# Mutations in a nanobody designed against an HPt domain-containing protein

The target is an HPt domain-containing protein from the Terrabacteria group.

Target sequence: MGKYFDYKVAMSYLGGLDSLFRKVAGSFLEEYTDFDLKVKKALVEEEASAKDYMNSKLYALLHTLKGITLNLGFKQLYDELLPILASLKSGNYEKEKIASVLNTFDASFKELKEFIF

Starting nanobody, numbered sequentially along the chain: QVQLQESGGGLEQPGGSLRLSCATSGVIVSRYNMGWYRQAPGKQRELVATFLAIGLEGYADFVEGRFTISRDNAKNTVYLQMNGLRPEDTAVYYCHARPALGRDFGLPQYWGQGTQVTVSS

Predicted complex (target, then binder):
């Protein structure tokens, strides 16, 4: 079992339905292939412009990701996103923590992919 | 205060149909993984169907295509259309809500009071 993906956690959110898990996982693996690039671009652009979080693409990307993590058993990724989203709401960019989230995202994506295939 | 109120249960013949409704207040159904569970006397509560906050649904294997879960965000209501009813479907059916989107700071899960479905030969 990998460190970043927990199937039992995913099952607790999906009512124990493997078929539903595979629908969610398949969609995620397809849609999130360039997520790192999107986050890095948004961080560079918005650090320079000091955007309010309501108009922040960075916030939207991370908030959307948080919304699917528990369905996929990404407990560590979920836990790391909470303080970053709170900091962004307060106008604080924590670049080192965002970089850590991207590393955790990559590991979670990889473990899920290996579990599916 | 969160309330989940089930309705639509009753007595049916094998092969018949029922539509269960779960009217909710105090939650926004589009932010929750909504579900229908059932419990027959002497048995553990088991999942029947779930409708994820992200808009995907799933069914337990015993449903065999007979039931359909749906969500109406405008009415803040979740439904279970039950067709091809069998005596084995006899149980109390519970609506369930688990936080999944938009709210993430330890909000509890919620259960309705249940509605009885009885399928008699």
């Amino acid at each position: 079992m990998g460190k970043y993906f927990d199937y039992k956690v995913a099952m607790s959110y999906l009512g124990g339905l493997d078929s539903l898990f595979r629908k969610v996982a398949g969609s995620f693996l397809e849609e999130y292939t360039d997520f790192d690039l999107k986050v890095k671009k948004a961080l560079v652009e918005e650090e320079a412009s000091a955007k309010d979080y309501m108009n922040s693409k960075l916030y939207a990307l991370l908030h959307t990701l948080k919304g699917i993590t528990l369905n996929l058993g990404f407990k560590q990724l979920y836990d790391e996103l909470l303080p970053i989203l709170a900091s962004l709401k307060s106008g604080n960019y924590e670049k080192e923590k965002i970089a850590s989230v991207l590393n955790t995202f990559d590991a979670s994506f990889k473990e899920l992919k290996e579990f599916i295939f | 205060q969160v309330q989940l109120q089930e309705s639509g249960g009753g007595l049916e013949q094998p092969g018949g149909s029922l539509r269960l409704s779960c009217a909710t207040s105090g939650v926004i159904v589009s932010r929750y993984n909504m579900g229908w569970y059932r419990q027959a006397p002497g048995k553990q509560r088991e999942l029947v169907a779930t409708f994820l906050a992200i808009g995907l649904e799933g069914y337990a294997d015993f449903v065999e295509g007979r039931f359909t879960i749906s969500r109406d965000n405008a009415k803040n209501t979740v439904y279970l259309q039950m067709n091809g009813l069998r005596p084995e479907d006899t149980a109390v059916y519970y609506c369930h809500a688990r936080p999944a989107l938009g709210r993430d700071f330890g909000l509890p899960q919620y259960w309705g009071q249940g509605t009885q479905v009885t399928v008699s030969s």

All structures and binding outcomes here are computed predictions, and none has been checked by experiment.

1. The binder's Leu52, in CDR2, rests against target Leu14 and Leu20, and its Leu101, in CDR3, lies on target Gly67. Could L52F with L101R boost the predicted affinity? No, the pair likely reduces it sharply relative to the starting design, the first parent. No reliable bound structure emerges. Both new side chains are larger and may crowd the interface, but this candidate cannot separate their effects.

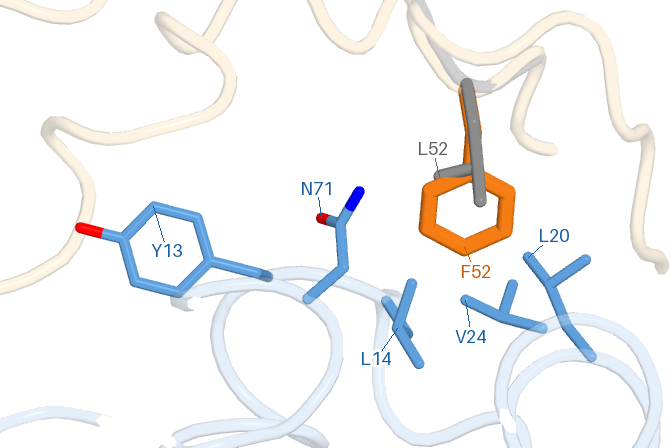
L52F laid onto the parent's pose near target Leu14 and Leu20, with the old side chain gray, the new one orange and target residues blue. Only one of the repeated predictions is pictured each time, with dashes for its possible hydrogen bonds; the text follows the consensus of the predictions, so the two can differ.

2. Is L52F alone, replacing the leucine that meets target Leu14 and Leu20, worth pursuing? No, it is predicted to bind far worse, and its placement on the target is again uncertain. This mutation is therefore enough to cause the loss. Phenylalanine is hydrophobic too, so the likely problem is shape: a broad, rigid ring may not fit where a branched leucine does.

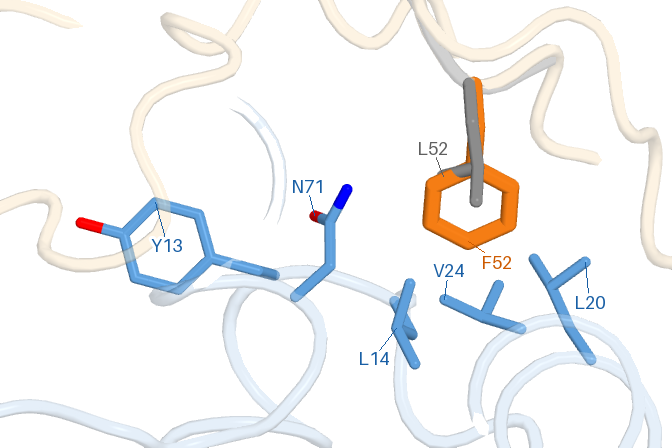
L52F laid onto the parent's pose among target Tyr13, Leu14, Leu20, Val24 and Asn71.

3. Binder Gly58, in CDR2, grazes target Leu17 and Leu20, while binder Leu101 sits on Gly67. Would swapping the parent for a candidate with G58A and L101F improve predicted binding? No, it is a large setback, with no dependable model of the complex. Either added group might be too bulky for its site, and neither can be singled out.

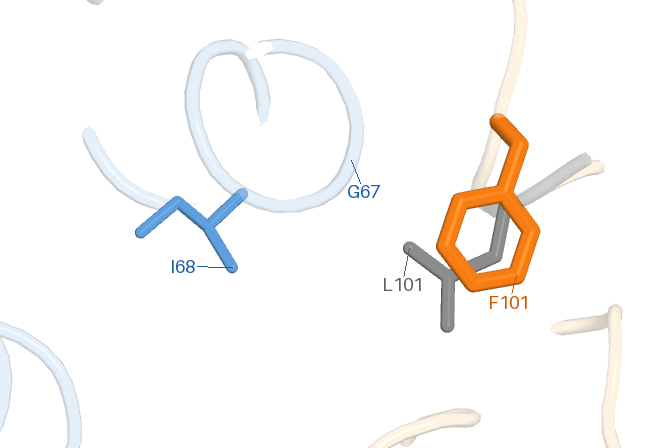
L101F laid onto the parent's pose beside target Gly67 and Ile68.

4. Binder Tyr59, just past Gly58, only brushes target Leu17. Would Y59E, together with L101I at the Gly67 contact, help or hurt the modelled interaction? Neither, really, and the parent stays. Glu59 still brushes Leu17, and Ile101 touches Gly67 more lightly than leucine did. Unless the effects cancel, this suggests that neither the tyrosine ring nor the exact shape of Leu101 matters much.

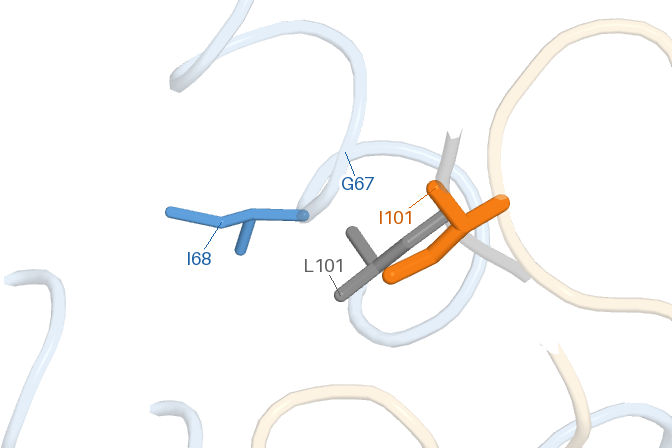
L101I beside target Gly67 and Ile68.

5. Binder Leu56, in CDR2, leans on target Val24. Does L56F compromise predicted binding relative to the parent? No, it is a large improvement, and this candidate becomes the parent. Phe56 keeps the Val24 contact and extends to Lys23 and Ser27. Residues spaced this way share one face of a helix, so the ring probably covers a broader patch than leucine could, including the nonpolar stem of the lysine.

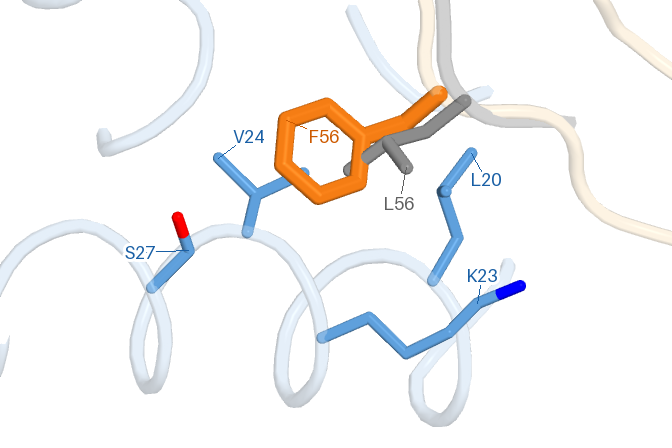
L56F with target Leu20, Lys23, Val24 and Ser27.

6. Could G58E, at the binder glycine that skims target Leu17 and Leu20, strengthen the interaction? No, it likely weakens binding greatly, and the model finds no convincing way to dock the candidate. Glycine may be needed because there is little room beside those leucines, or because the binder's backbone takes a shape here that other residues resist. A charge next to nonpolar groups could add to the cost.

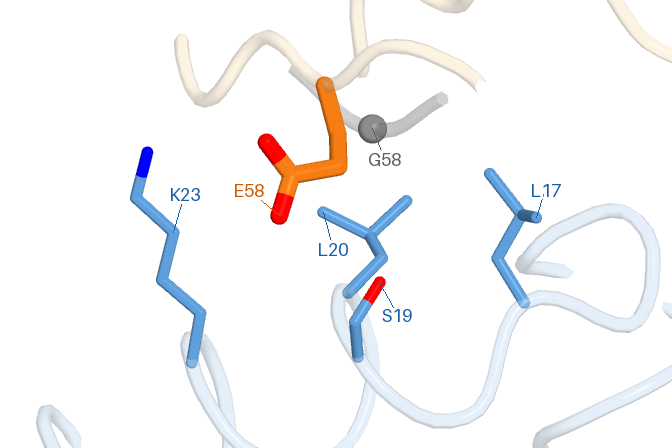
G58E near target Leu17, Ser19, Leu20 and Lys23.

7. Binder Thr50, in CDR2, makes light contact with target Leu14, Leu17 and Leu20, next to where Gly58 meets Leu17 and Leu20. Is a candidate with T50S and G58V worth pursuing? No, its predicted binding is far poorer, and no trustworthy complex forms. Valine is uncharged, so the result fits the idea that simply adding a side chain at 58 is harmful. The loss of threonine's methyl group could also contribute.

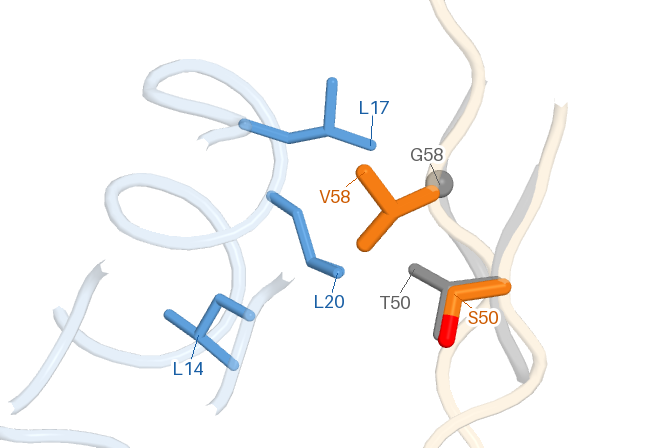
G58V and T50S laid onto the parent's pose near target Leu14, Leu17 and Leu20.

8. In the parent's CDR2, Leu52 packs against target Leu14 and Leu20, and Ile54 lightly touches Val24, Gly67 and Asn71. Would adopting L52M and I54S improve the design? No, the prediction is a severe setback, with the binding position unresolved. Unbranched methionine may not reproduce leucine's fit, and serine removes nonpolar surface nearby. Either could be responsible.

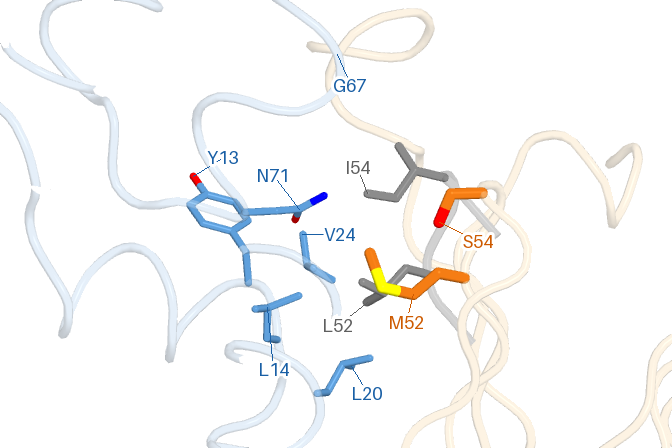
L52M and I54S among target Tyr13, Leu14, Leu20, Val24, Gly67 and Asn71.

9. In the binder's CDR3, Arg98 lies against target Ser12 and Tyr13 and hydrogen-bonds to the Ser12 backbone, while Asp104 hydrogen-bonds to target Tyr78. Would R98K with D104G help or hurt? They are predicted to help, and both are carried forward. Lys98 keeps the packing without the hydrogen bond, and Gly104 bonds to Tyr78 through its backbone. Binder Phe105 now settles against target Val9 and Tyr78. Glycine may let the loop reposition, though the gain belongs to the pair.

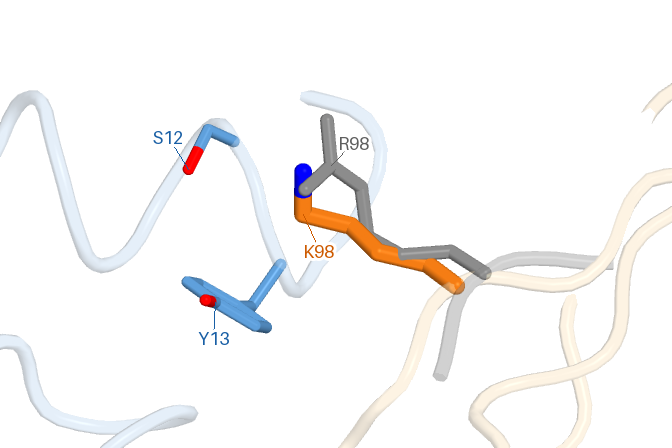
R98K beside target Ser12 and Tyr13.

10. Binder Ala100 grazes target Gly67 and Leu70, and binder Phe105 contacts Val9, Tyr13, Leu70, Phe74, Lys75 and Tyr78. Does A100P with F105G compromise predicted binding? No, it improves on the parent and replaces it. Gly105 has no lasting contact, while Pro100 lightly touches Tyr13, Gly67, Leu70, Asn71 and Tyr78. Binder Lys98 trades packing on Ser12 for a hydrogen bond to its backbone, Leu101 loses its packing on Gly67, and the backbone bond to Tyr78 from binder Arg103 gives way to one from Gly102. The contacts alone do not explain the gain. Proline's stiffness and glycine's freedom may together favor a better-seated loop.

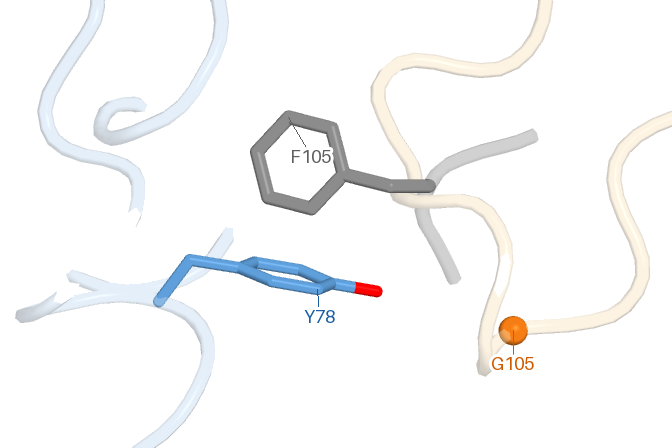
F105G near target Tyr78, with the earlier binder laid onto the candidate's pose.

11. Binder Lys98 bonds to the target's Ser12 backbone and rests on Tyr13, which binder Pro99 just reaches. Could K98I with P99G raise affinity? No, binding likely stays level, so the parent is kept. Ile98 retains the Tyr13 packing but cannot make the side-chain hydrogen bond. Gly99 still grazes Tyr13, and binder Leu107 comes to lie against it. That added nonpolar contact may offset the lost bond.

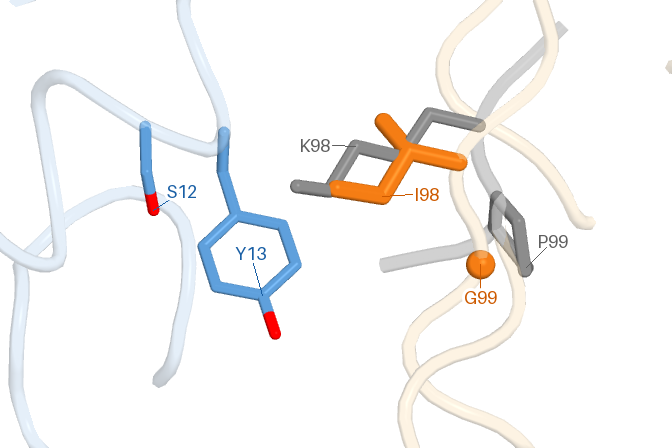
K98I and P99G beside target Ser12 and Tyr13.

12. Binder Glu57, in CDR2, hydrogen-bonds through its backbone to target Lys23, and Arg103, in CDR3, has no persistent target contact. Is a candidate with E57A and R103A worth pursuing? No, it is expected to bind much worse. Yet Ala57 keeps the backbone bond, Ala103 stays clear of the target, and binder Asn33 gains packing on Tyr13, so the contacts do not account for the drop. Losing a longer-range attraction between Glu57 and Lys23 is one possibility.

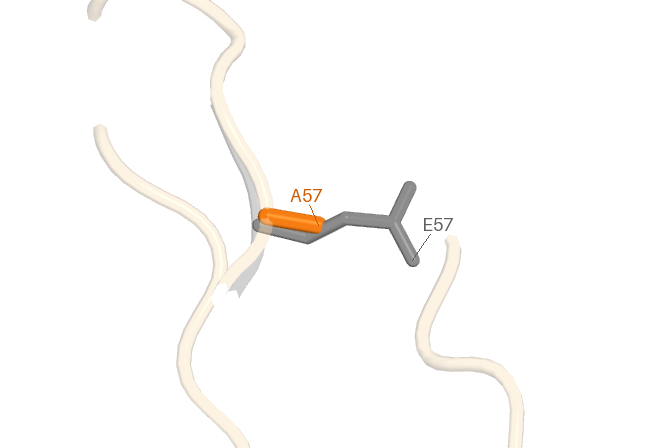
E57A, with no target residue close enough to be drawn.

13. Would replacing the parent with the L52Y candidate, altered where the binder meets target Leu14 and Leu20, improve predicted binding? No, it is a major setback, and no credible bound arrangement appears. Tyrosine and phenylalanine have now each been damaging alone, and methionine was part of an unfavorable pair. The simplest reading is that this site needs leucine's particular size and branching.

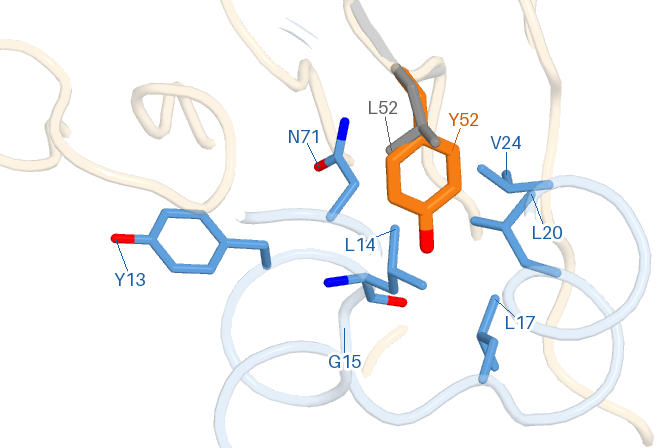
L52Y laid onto the parent's pose among target residues including Tyr13, Leu14, Leu17, Leu20 and Val24.

14. Binder Pro108, late in CDR3, makes no steady contact, whereas Lys98 engages the target's Ser12 backbone and Tyr13 ring. Would K98I with P108L help or hurt predicted binding? Neither, and the parent stands. Leu108 does not engage the target. As in candidate 11, Ile98 keeps the Tyr13 contact, the Ser12 bond goes, and binder Leu107 joins in on Tyr13. Position 98 apparently can do without a positive charge.

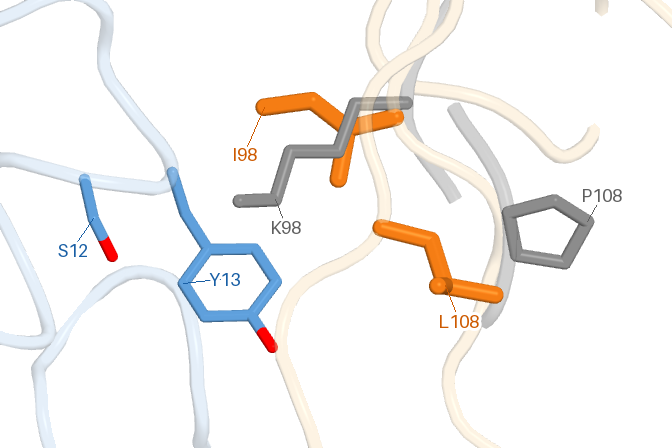
K98I and P108L, with target Ser12 and Tyr13.

15. Neither Arg103 nor Leu107 in the parent's CDR3 touches the target consistently. Does R103A with L107P compromise modelled binding? No, it roughly matches the parent, which is retained. The new residues also lack stable contacts, but the loop rearranges. Binder Leu101 packs on Lys75 and forms a backbone hydrogen bond to Tyr78, while the bonds from Lys98 to Ser12 and from Gly102 to Tyr78 disappear. Since R103A is tolerated here, E57A becomes the likelier cause of the loss in candidate 12, although it has not been tried alone.

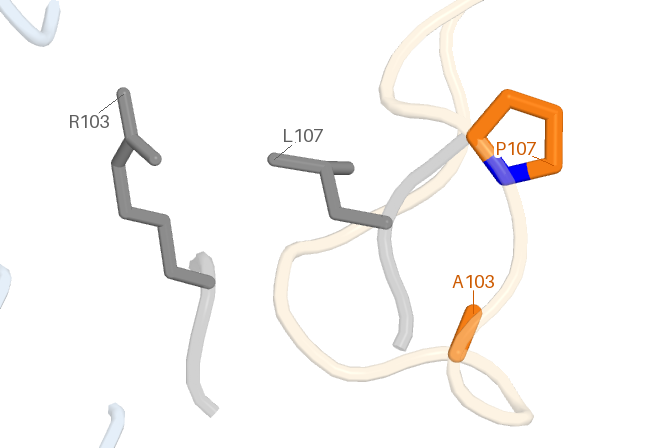
R103A and L107P, with the parent laid onto the candidate's pose and no target residue close enough to be drawn.

16. Binder Gly58 sits lightly against target Leu17 and Leu20, and Lys98 contacts Ser12 and Tyr13. Could G58I with K98H boost affinity? No, the pair likely lowers it greatly, leaving no well-defined complex, and the parent stays. Every candidate that replaces Gly58 fares badly, while position 98 accommodates arginine, lysine and isoleucine. G58I is thus the stronger suspect, though histidine is not cleared.

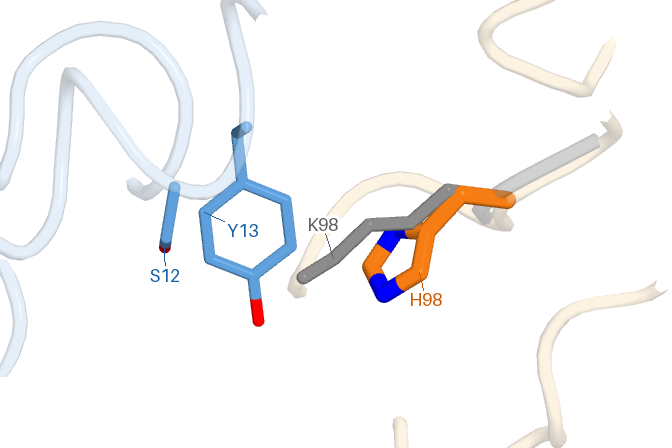
K98H laid onto the parent's pose beside target Ser12 and Tyr13.

The best design overall is candidate 10, which carries L56F, R98K, A100P, D104G and F105G. It is predicted to bind far better than the starting nanobody, with a confidently modelled interface.

Final sequence: QVQLQESGGGLEQPGGSLRLSCATSGVIVSRYNMGWYRQAPGKQRELVATFLAIGFEGYADFVEGRFTISRDNAKNTVYLQMNGLRPEDTAVYYCHAKPPLGRGGGLPQYWGQGTQVTVSS

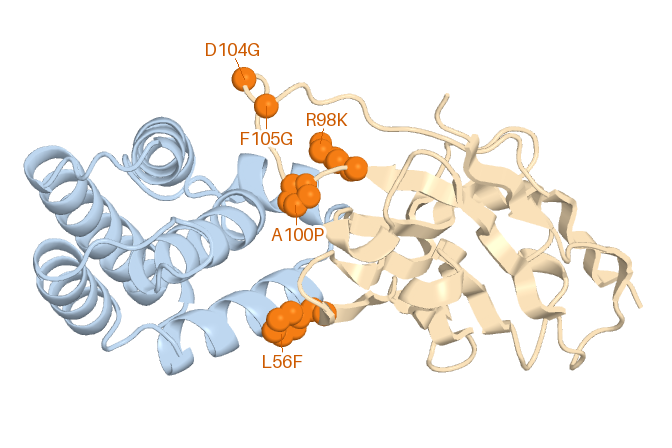
The whole final complex, with the target pale blue, the binder pale orange and side chains that differ from the start as orange spheres.

The predictions favor a binder whose CDR2 fits closely against the target's nonpolar surface, with leucine at 52 on Leu14 and Leu20 and phenylalanine at 56 across Lys23, Val24 and Ser27. Glycine is preferred at 58, and Glu57, whose backbone bonds to Lys23, is safest kept. Binder Leu47 in the framework packs on Gly15 and Leu17, and Asn33 in CDR1 hydrogen-bonds to the Tyr13 backbone and Asn71, though no candidate tests alternatives to either.

In CDR3, the predictions favor a side chain at 98 that can lie against Tyr13, such as lysine or isoleucine, and a loop containing Pro100, Gly104 and Gly105. That loop offers backbone hydrogen bonds from Leu101 to target Tyr13 and from Gly102 to target Tyr78. Binder positions 59, 99, 107 and 108 appear forgiving in the combinations tried. The changes to avoid are aromatic rings at 52, replacements for Gly58 and, less certainly, removal of the acidic side chain at 57.